The starting design was a 118-residue nanobody, modelled against PqqD, the peptide chaperone of pyrroloquinoline quinone biosynthesis, from Alphaproteobacteria. All structures and outcomes here express a computational prediction of the interface, and none was measured in a laboratory.

Target sequence: MTDSAVPRFATGMKFRFDTVRERWVVLGPERLFLPDETAVEVLKLVDGQRSLDDIADALAARFDAPRETIAVDVAAMLRDLAEKGAIRL

Starting nanobody: QVQLQESGGGLVQAGGSLRLSCAASGYAVSRLAVGWYRQAPGKEREFVAAIKLLSVTDYADSVKGRFTISRDNAKNTVYLQMNSLKPEDTAVYYCAADDFLDPEDEYWGQGTQVTVSS

Structure prediction before any mutation:
């Protein structure tokens, strides 16, 4: 599966380390997302330049799961965040 | 709302195998971190195994090498393959899930009994 969409955080959304919570967060005007350790690794690759394929390739070099499984998981996560207004695809 | 239904429990002889299923409805299992927990009578509930985003898995030391967790997105189901079962594996097994973007949304199944006879 190939996917040339290039995700980016929507205007007003910030992906940052929250020192009070001691975890990475996605923070916007009306919402807070608390991604787990693995979701954080996906979000670290959302830079407005890497396509979904590029993100899946980078994660496949680090994780033991099949590349196709990674691609499906990445696309599903980022589509959900796009539906929630945190990411643009 | 997410609903989880466990199945596949039963009685098995020591050394045998069982496969538990956790069927999710109301949400795609690919958007959940799914785990198995177990509770024997008179004991605290304990972690068994979990599968997260990117198929990252984790196992309790007591089951490593014997149990395998997996996910089938097409069937919206998570499995726990339990091999080389021992009497100490006897417990009610619970499937639990949370949204890996919002851990305050936690969901539990009703449990399935696993009994391992010697």
């Amino acid at each position: 599966m190939t996917d040339s969409a290039v995700p980016r955080f929507a205007t007003g959304m910030k992906f940052r380390f929250d020192t009070v919570r001691e975890r990475w967060v996605v923070l916007g005007p009306e919402r807070l997302f608390l991604p787990d350790e693995t979701a954080v690794e996906v979000l670290k690759l959302v830079d407005g330049q890497r396509s979904l394929d590029d993100i899946a390739d980078a994660l496949a070099a680090r994780f033991d799961a099949p590349r196709e499984t990674i691609a499906v998981d990445v696309a599903a996560m980022l589509r959900d965040l796009a539906e929630k207004g945190a990411i643009r695809l | 709302q997410v609903q989880l239904q466990e199945s596949g429990g039963g009685l098995v002889q020591a050394g045998g195998s069982l496969r538990l299923s956790c069927a999710a409805s109301g949400y795609a299992v690919s958007r959940l971190a799914v785990g198995w927990y177990r509770q024997a009578p008179g004991k605290e509930r304990e972690f068994v195994a979990a599968i997260k985003l990117l198929s990252v898995t984790d196992y309790a030391d007591s089951v490593k090498g014997r149990f395998t967790i997996s996910r089938d997105n097409a069937k919206n189901t998570v499995y726990l393959q339990m091999n080389s079962l021992k009497p100490e594996d006897t417990a009610v097994y619970y499937c639990a899930a949370d949204d890996f973007l919002d851990p305050e949304d936690e969901y539990w199944g009703q449990g399935t009994q696993v009994t391992v006879s010697s």

Residues are numbered sequentially along each chain, without an antibody numbering scheme. In CDR2, L53 lay against target T38, A39 and D73, V56 met target F63, and L54 sat among target T38, V42, L59, F63 and I70, with a backbone hydrogen bond to D73. In CDR3, F100 and L101 made backbone hydrogen bonds with target loop residues D36 and L34, while their side chains reached the helical M77 and L81. Salt bridges joined binder R31 to target D80 and E83, binder D99 to target K84, and framework R71 to target D73. Each step mutated the nanobody and was compared with the parent, the best design up to that point.

The first step combined K52→Y, L53→S, L54→I and F100→R, and in the prediction it seemed to hurt binding. The variant could not be placed reliably. Replacing the nonpolar L53 and F100 with polar residues may have removed useful burial, but no single cause could be separated.

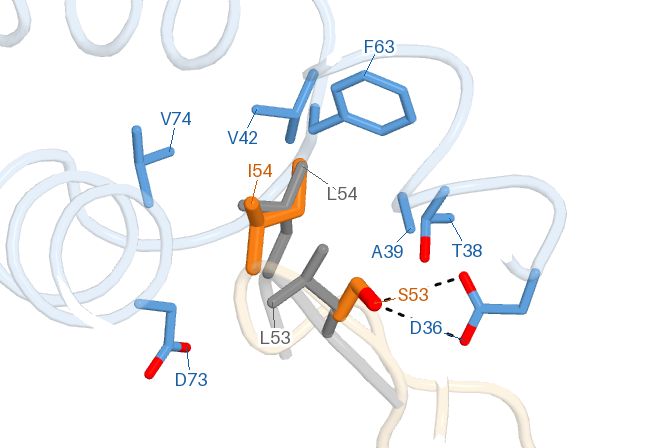
L54→I and L53→S near target T38, V42, F63 and D73, with old side chains gray, new ones orange and target residues blue. Throughout, dashed lines are the polar contacts of just the one model drawn; the description keeps to bonds found in a majority of the models.

Swapping in R31→K and K52→R gave a stronger predicted binder, which became the parent. K31 kept the salt bridge to target D80 but not the one to E83, and the faint contact at binder position 52 moved from target D36 to T38. Both positive charges were conserved, and the contacts did not explain the gain.

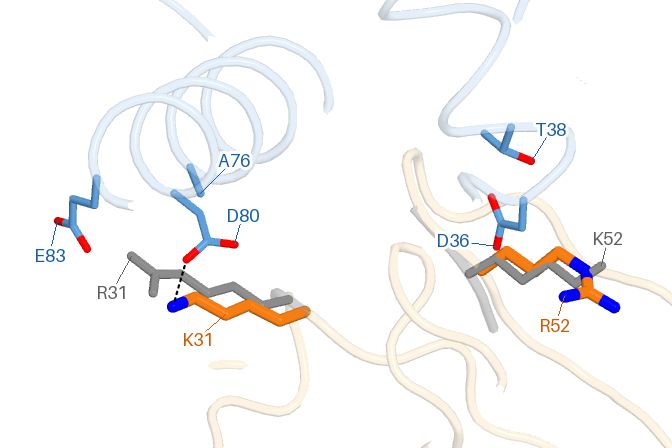
R31→K and K52→R near target D36, T38, D80 and E83.

With V56→T and L101→Y in place, the target was predicted to be engaged less well. No dependable pose emerged. Both mutations put hydroxyl groups at nonpolar contacts, with target F63 and with P35 and L81 respectively, and burying such groups without a partner may have been costly.

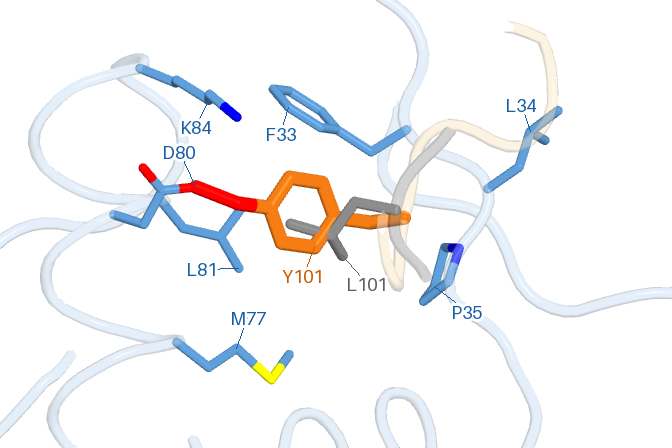
L101→Y near target L34, P35, M77 and L81.

F100→I alone was strongly favorable for predicted binding and was carried forward. Isoleucine kept the backbone hydrogen bond to target D36 and the contacts with D36 and M77, giving up the ring's contact with A39. Since no contact was added, the benefit presumably lay in the fit of a compact, branched side chain between the target's loop and helix.

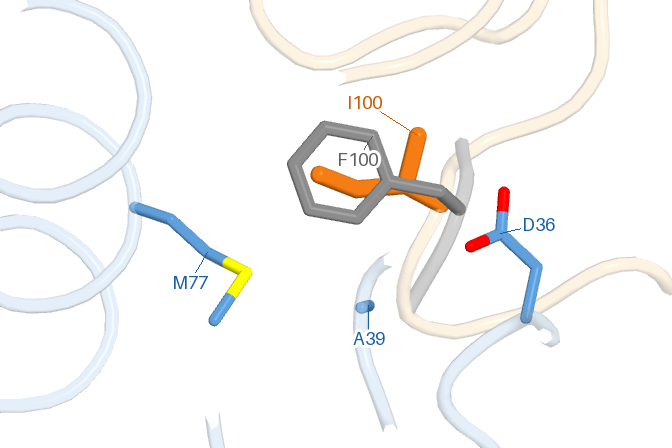
F100→I near target D36, A39 and M77.

Next came K31→N, L53→F, L54→F and L101→K, which seemed to hurt modelled binding badly. The pose became uncertain. The set removed the charge facing target D80, enlarged both CDR2 leucines and brought a charge toward target P35 and L81, any of which could have contributed.

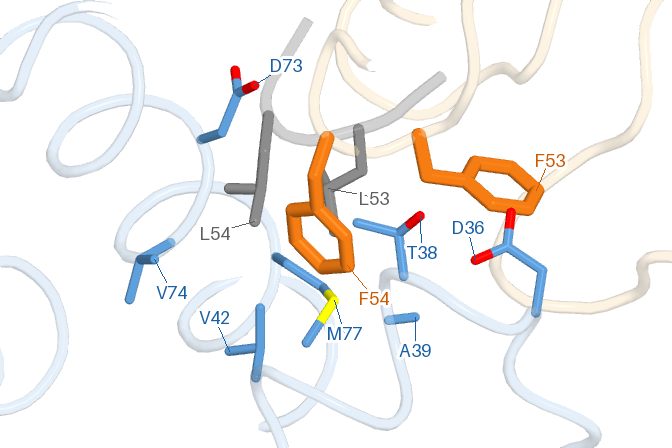
L54→F and L53→F, laid onto the earlier design's pose, near target T38, V42, D73 and M77.

Introducing K31→R, D58→N, D98→E and I100→F left a much weaker predicted binder. R31 still paired with target D80 but also approached the positively charged R79, and F100 kept its backbone bond while losing side-chain contact with target D36. Binder positions 58 and 98 stayed clear of the target. The loss was consistent with undoing F100→I, perhaps compounded by charge repulsion.

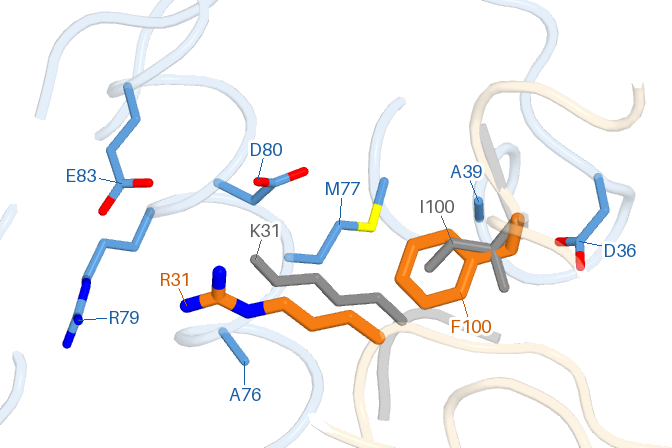
I100→F and K31→R near target D36, M77, R79 and D80.

With L54→F, L101→S and P103→L, computed engagement was far worse than the parent's, and no reliable arrangement was found. Serine is probably too short to reach target L81 as leucine had, and losing the proline beside target L34 may have loosened CDR3. The ring's share in the loss could not be separated.

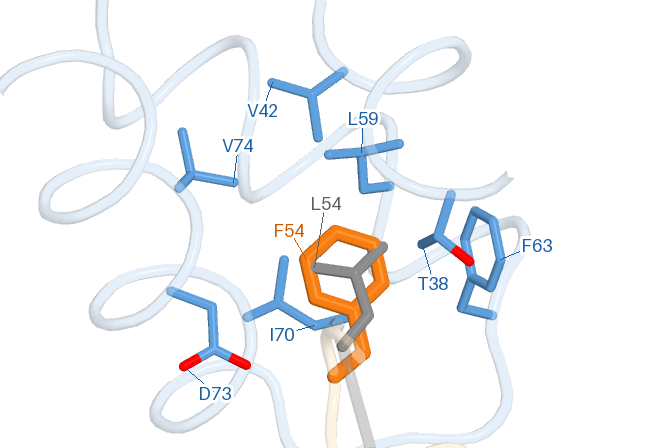
L54→F near target V42, L59, F63 and I70.

A28→G, S30→I and L53→M were together favorable in the prediction and formed the next parent. Serine had made no lasting contact, whereas I30 lay along the target helix at V72, D73 and A76. The flexible M53 kept leucine's partners and added target V42 and M77, while G28 remained off the interface. Wider nonpolar coverage was the likely benefit.

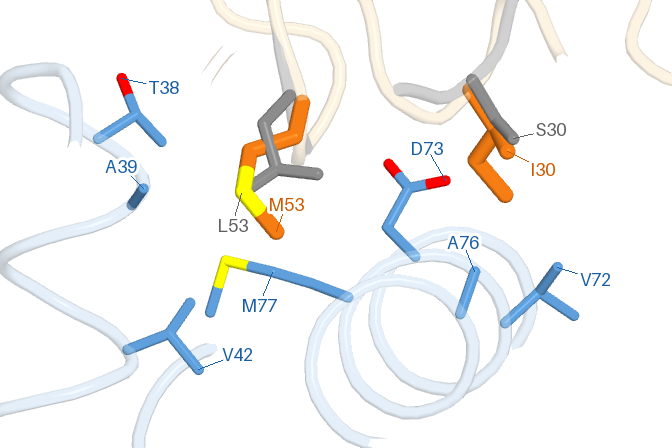
L53→M and S30→I near target V42, V72, D73, A76 and M77.

The pair M53→L and D99→W seemed to hurt computed binding. Leucine withdrew from target V42 and M77. D99 no longer had a steady partner in this parent, and the tryptophan only grazed target K84. A new hydrogen bond from binder Y27 to target D80 did not save the pair.

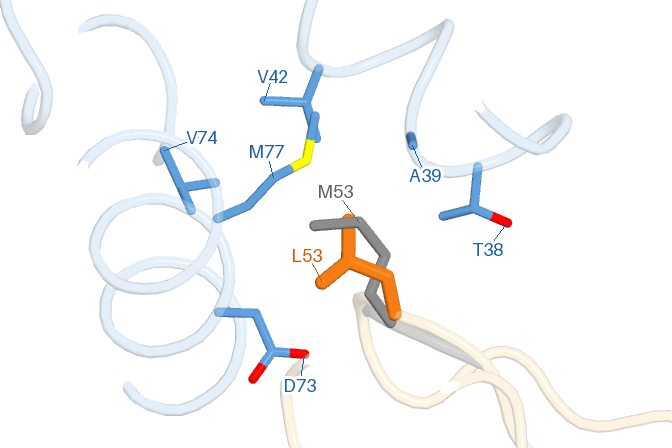
M53→L near target T38, V42, D73 and M77.

Swapping in D99→W by itself also gave a weaker predicted binder. Neither side chain held a contact with the target, although the bond from binder Y27 to target D80 reappeared. The contacts did not account for the loss; an effect on the shape of CDR3 was one possibility.

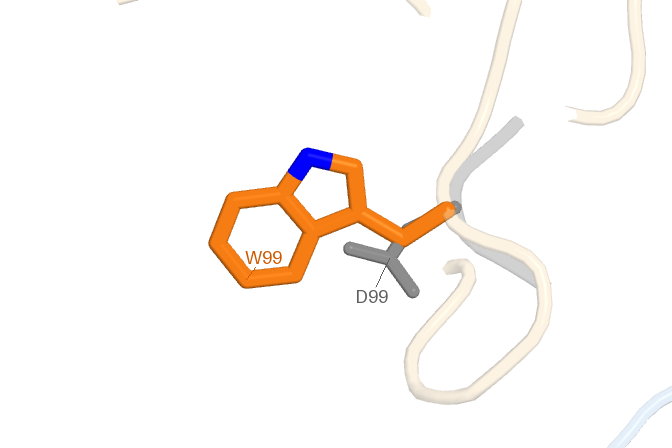
D99→W, with no target residue close enough to be drawn.

With K31→Y, R52→Q, L101→F and P103→K, the target was engaged far less well in the model. Y31 lay against target M77 and D80 but could not form the salt bridge, and K103 lost the proline's contact with target L34, merely brushing R23. F101 added target F33 and Q52 settled against target T38, yet binder I30 slipped from target V72 and D73. The new contacts apparently did not make up for those surrendered.

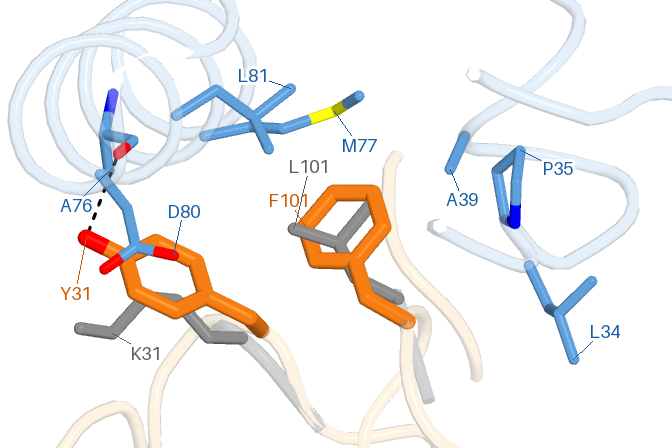
L101→F and K31→Y near target P35, M77, D80 and L81.

M53→L with D58→N was about neutral for predicted binding, and the parent was retained. Leucine again gave up target V42 and M77, while binder position 58 remained uninvolved. Unless the two mutations offset each other, methionine's extra reach was worth little, which suggested that I30 had mattered more in their shared step.

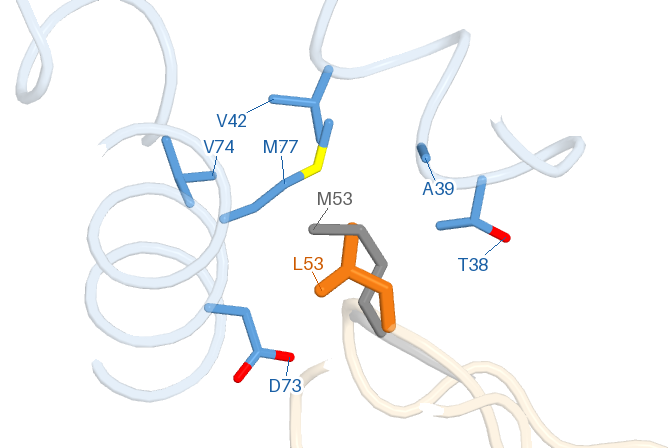
M53→L near target A39, V42, D73 and M77.

A step with M53→L, D99→W and D105→Y seemed to hurt predicted binding. Leucine made its usual smaller set of contacts, and Y105 found no partner. This time W99 did rest against target F33 and K84, but the variant still lost, as had the others carrying it.

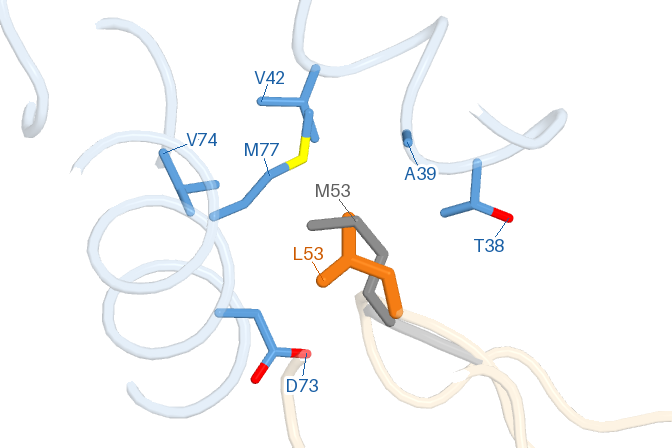
M53→L near target T38, A39, V42 and M77.

Introducing V34→T, M53→L, S55→A and D98→E produced a stronger predicted binder, which replaced the parent. Here L53 retained target M77 and lost only V42. A55 skimmed target A65, T69 and D73 just as serine had, binder T34 and E98 made no steady contact, and binder I30 left target V72. The contacts offered no clear explanation, so the gain may have arisen within the nanobody.

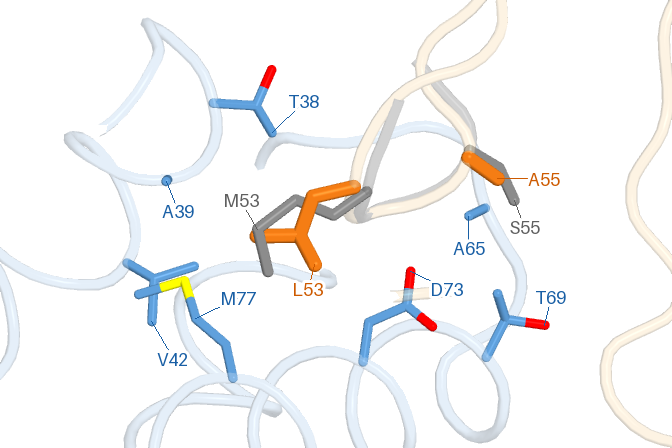
M53→L and S55→A near target A39, A65, T69, D73 and M77.

With R52→K, A55→G, I100→P and D102→N, predicted engagement fell far below the parent's. P100 kept the backbone bond to target D36 but no longer reached M77, and its neighbor L101 lost the contact it had by then made with target F33. The other mutated residues stayed at the margins. A poorer CDR3 fit was a plausible cause, though glycine may also have loosened CDR2.

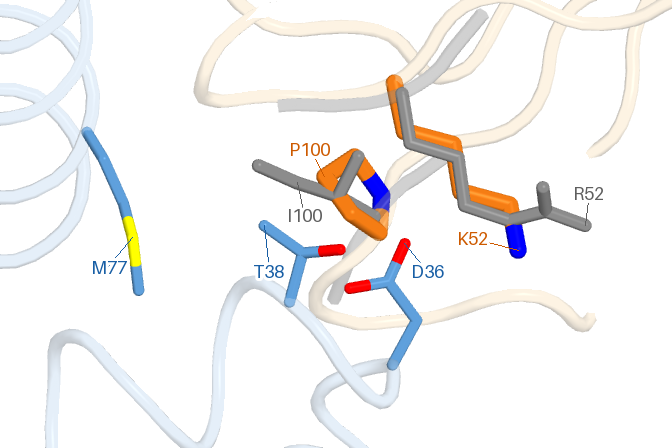
I100→P and R52→K near target D36, T38 and M77.

L53→F, I100→V and L101→F were strongly unfavorable for computed binding. F53 added target V42 and a backbone hydrogen bond to T38, and F101 added target A39 and M77. However, V100, one carbon shorter than isoleucine, lost its side-chain contacts with target D36 and M77, and binder L54 lost target T38. The rings seemed a poor exchange for a close aliphatic fit.

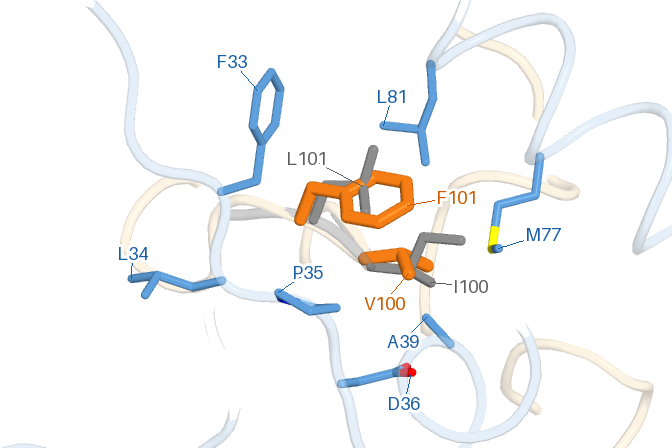
L101→F and I100→V near target F33, D36, A39, M77 and L81.

The set R52→G, L53→T, L54→F and P103→H seemed to hurt modelled binding severely. G52 made no contact, and T53 kept only target T38. F54 spread to target D73 and V74, while binder V56 left target F63. H103 gained hydrogen bonds to target R23 and the L34 backbone, but these apparently could not offset the changes in CDR2.

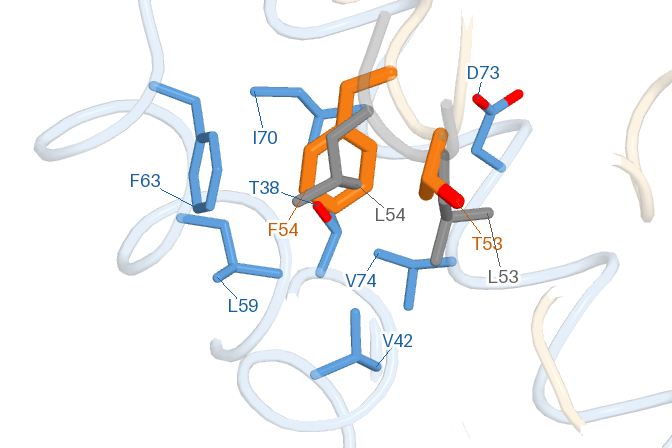
L54→F and L53→T near target T38, V42, F63, D73 and V74.

Swapping in L54→F alone left a much weaker predicted binder. The ring kept all of leucine's partners and the backbone bond, and added contact with target D73 and V74, yet binder L53 lost target M77. The pocket was probably already well filled by leucine, so that extra bulk displaced the loop. This mutation may also have burdened the earlier sets that contained it.

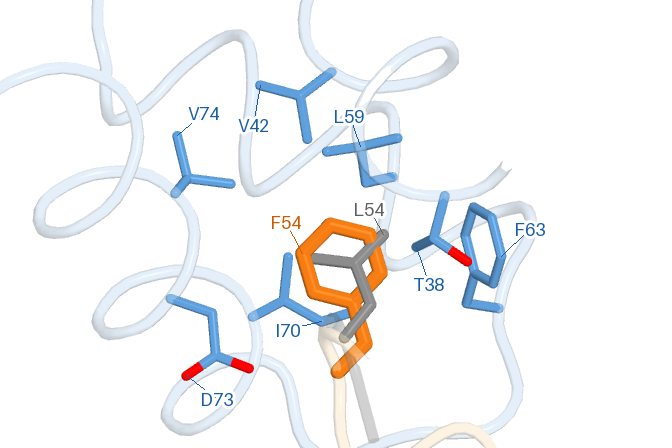
L54→F near target V42, L59, F63, I70 and V74.

The best design overall was the one formed by V34→T, M53→L, S55→A and D98→E. It also carried A28→G, S30→I, R31→K, K52→R and F100→I, with position 53 back at its original leucine. Its interface was modelled with confidence, and its predicted binding was far better than that of the start.

Final nanobody: QVQLQESGGGLVQAGGSLRLSCAASGYGVIKLATGWYRQAPGKEREFVAAIRLLAVTDYADSVKGRFTISRDNAKNTVYLQMNSLKPEDTAVYYCAAEDILDPEDEYWGQGTQVTVSS

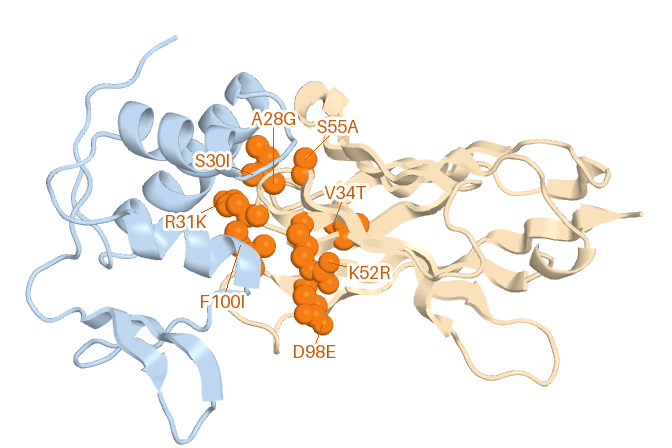
The final complex, with the target pale blue, the binder pale orange and side chains that differ from the start as orange spheres.

For this target, the predictions favored closely fitted aliphatic side chains. The clearest preferences were leucine at binder position 54, in the pocket formed by target V42, L59, F63 and I70, and isoleucine at 100, between target D36 and M77. Leucine or methionine served at 53, and isoleucine at 30 covered the target helix near A76. Binder V56, L101 and P103 completed the nonpolar surface, although they were only ever replaced in combinations. Around this lay the CDR3 backbone bonds to target L34 and D36, and salt bridges from binder K31 to target D80 and from binder R71 to target D73.

The predictions argued against phenylalanine at binder positions 54 and 100 and tryptophan at 99. Less directly, they discouraged shortening the side chain at 100, placing rings or polar groups at 53 and 101, and removing the positive charge at 31. Larger side chains often touched more of the target while predicted binding fell, so fit appeared to matter more than reach.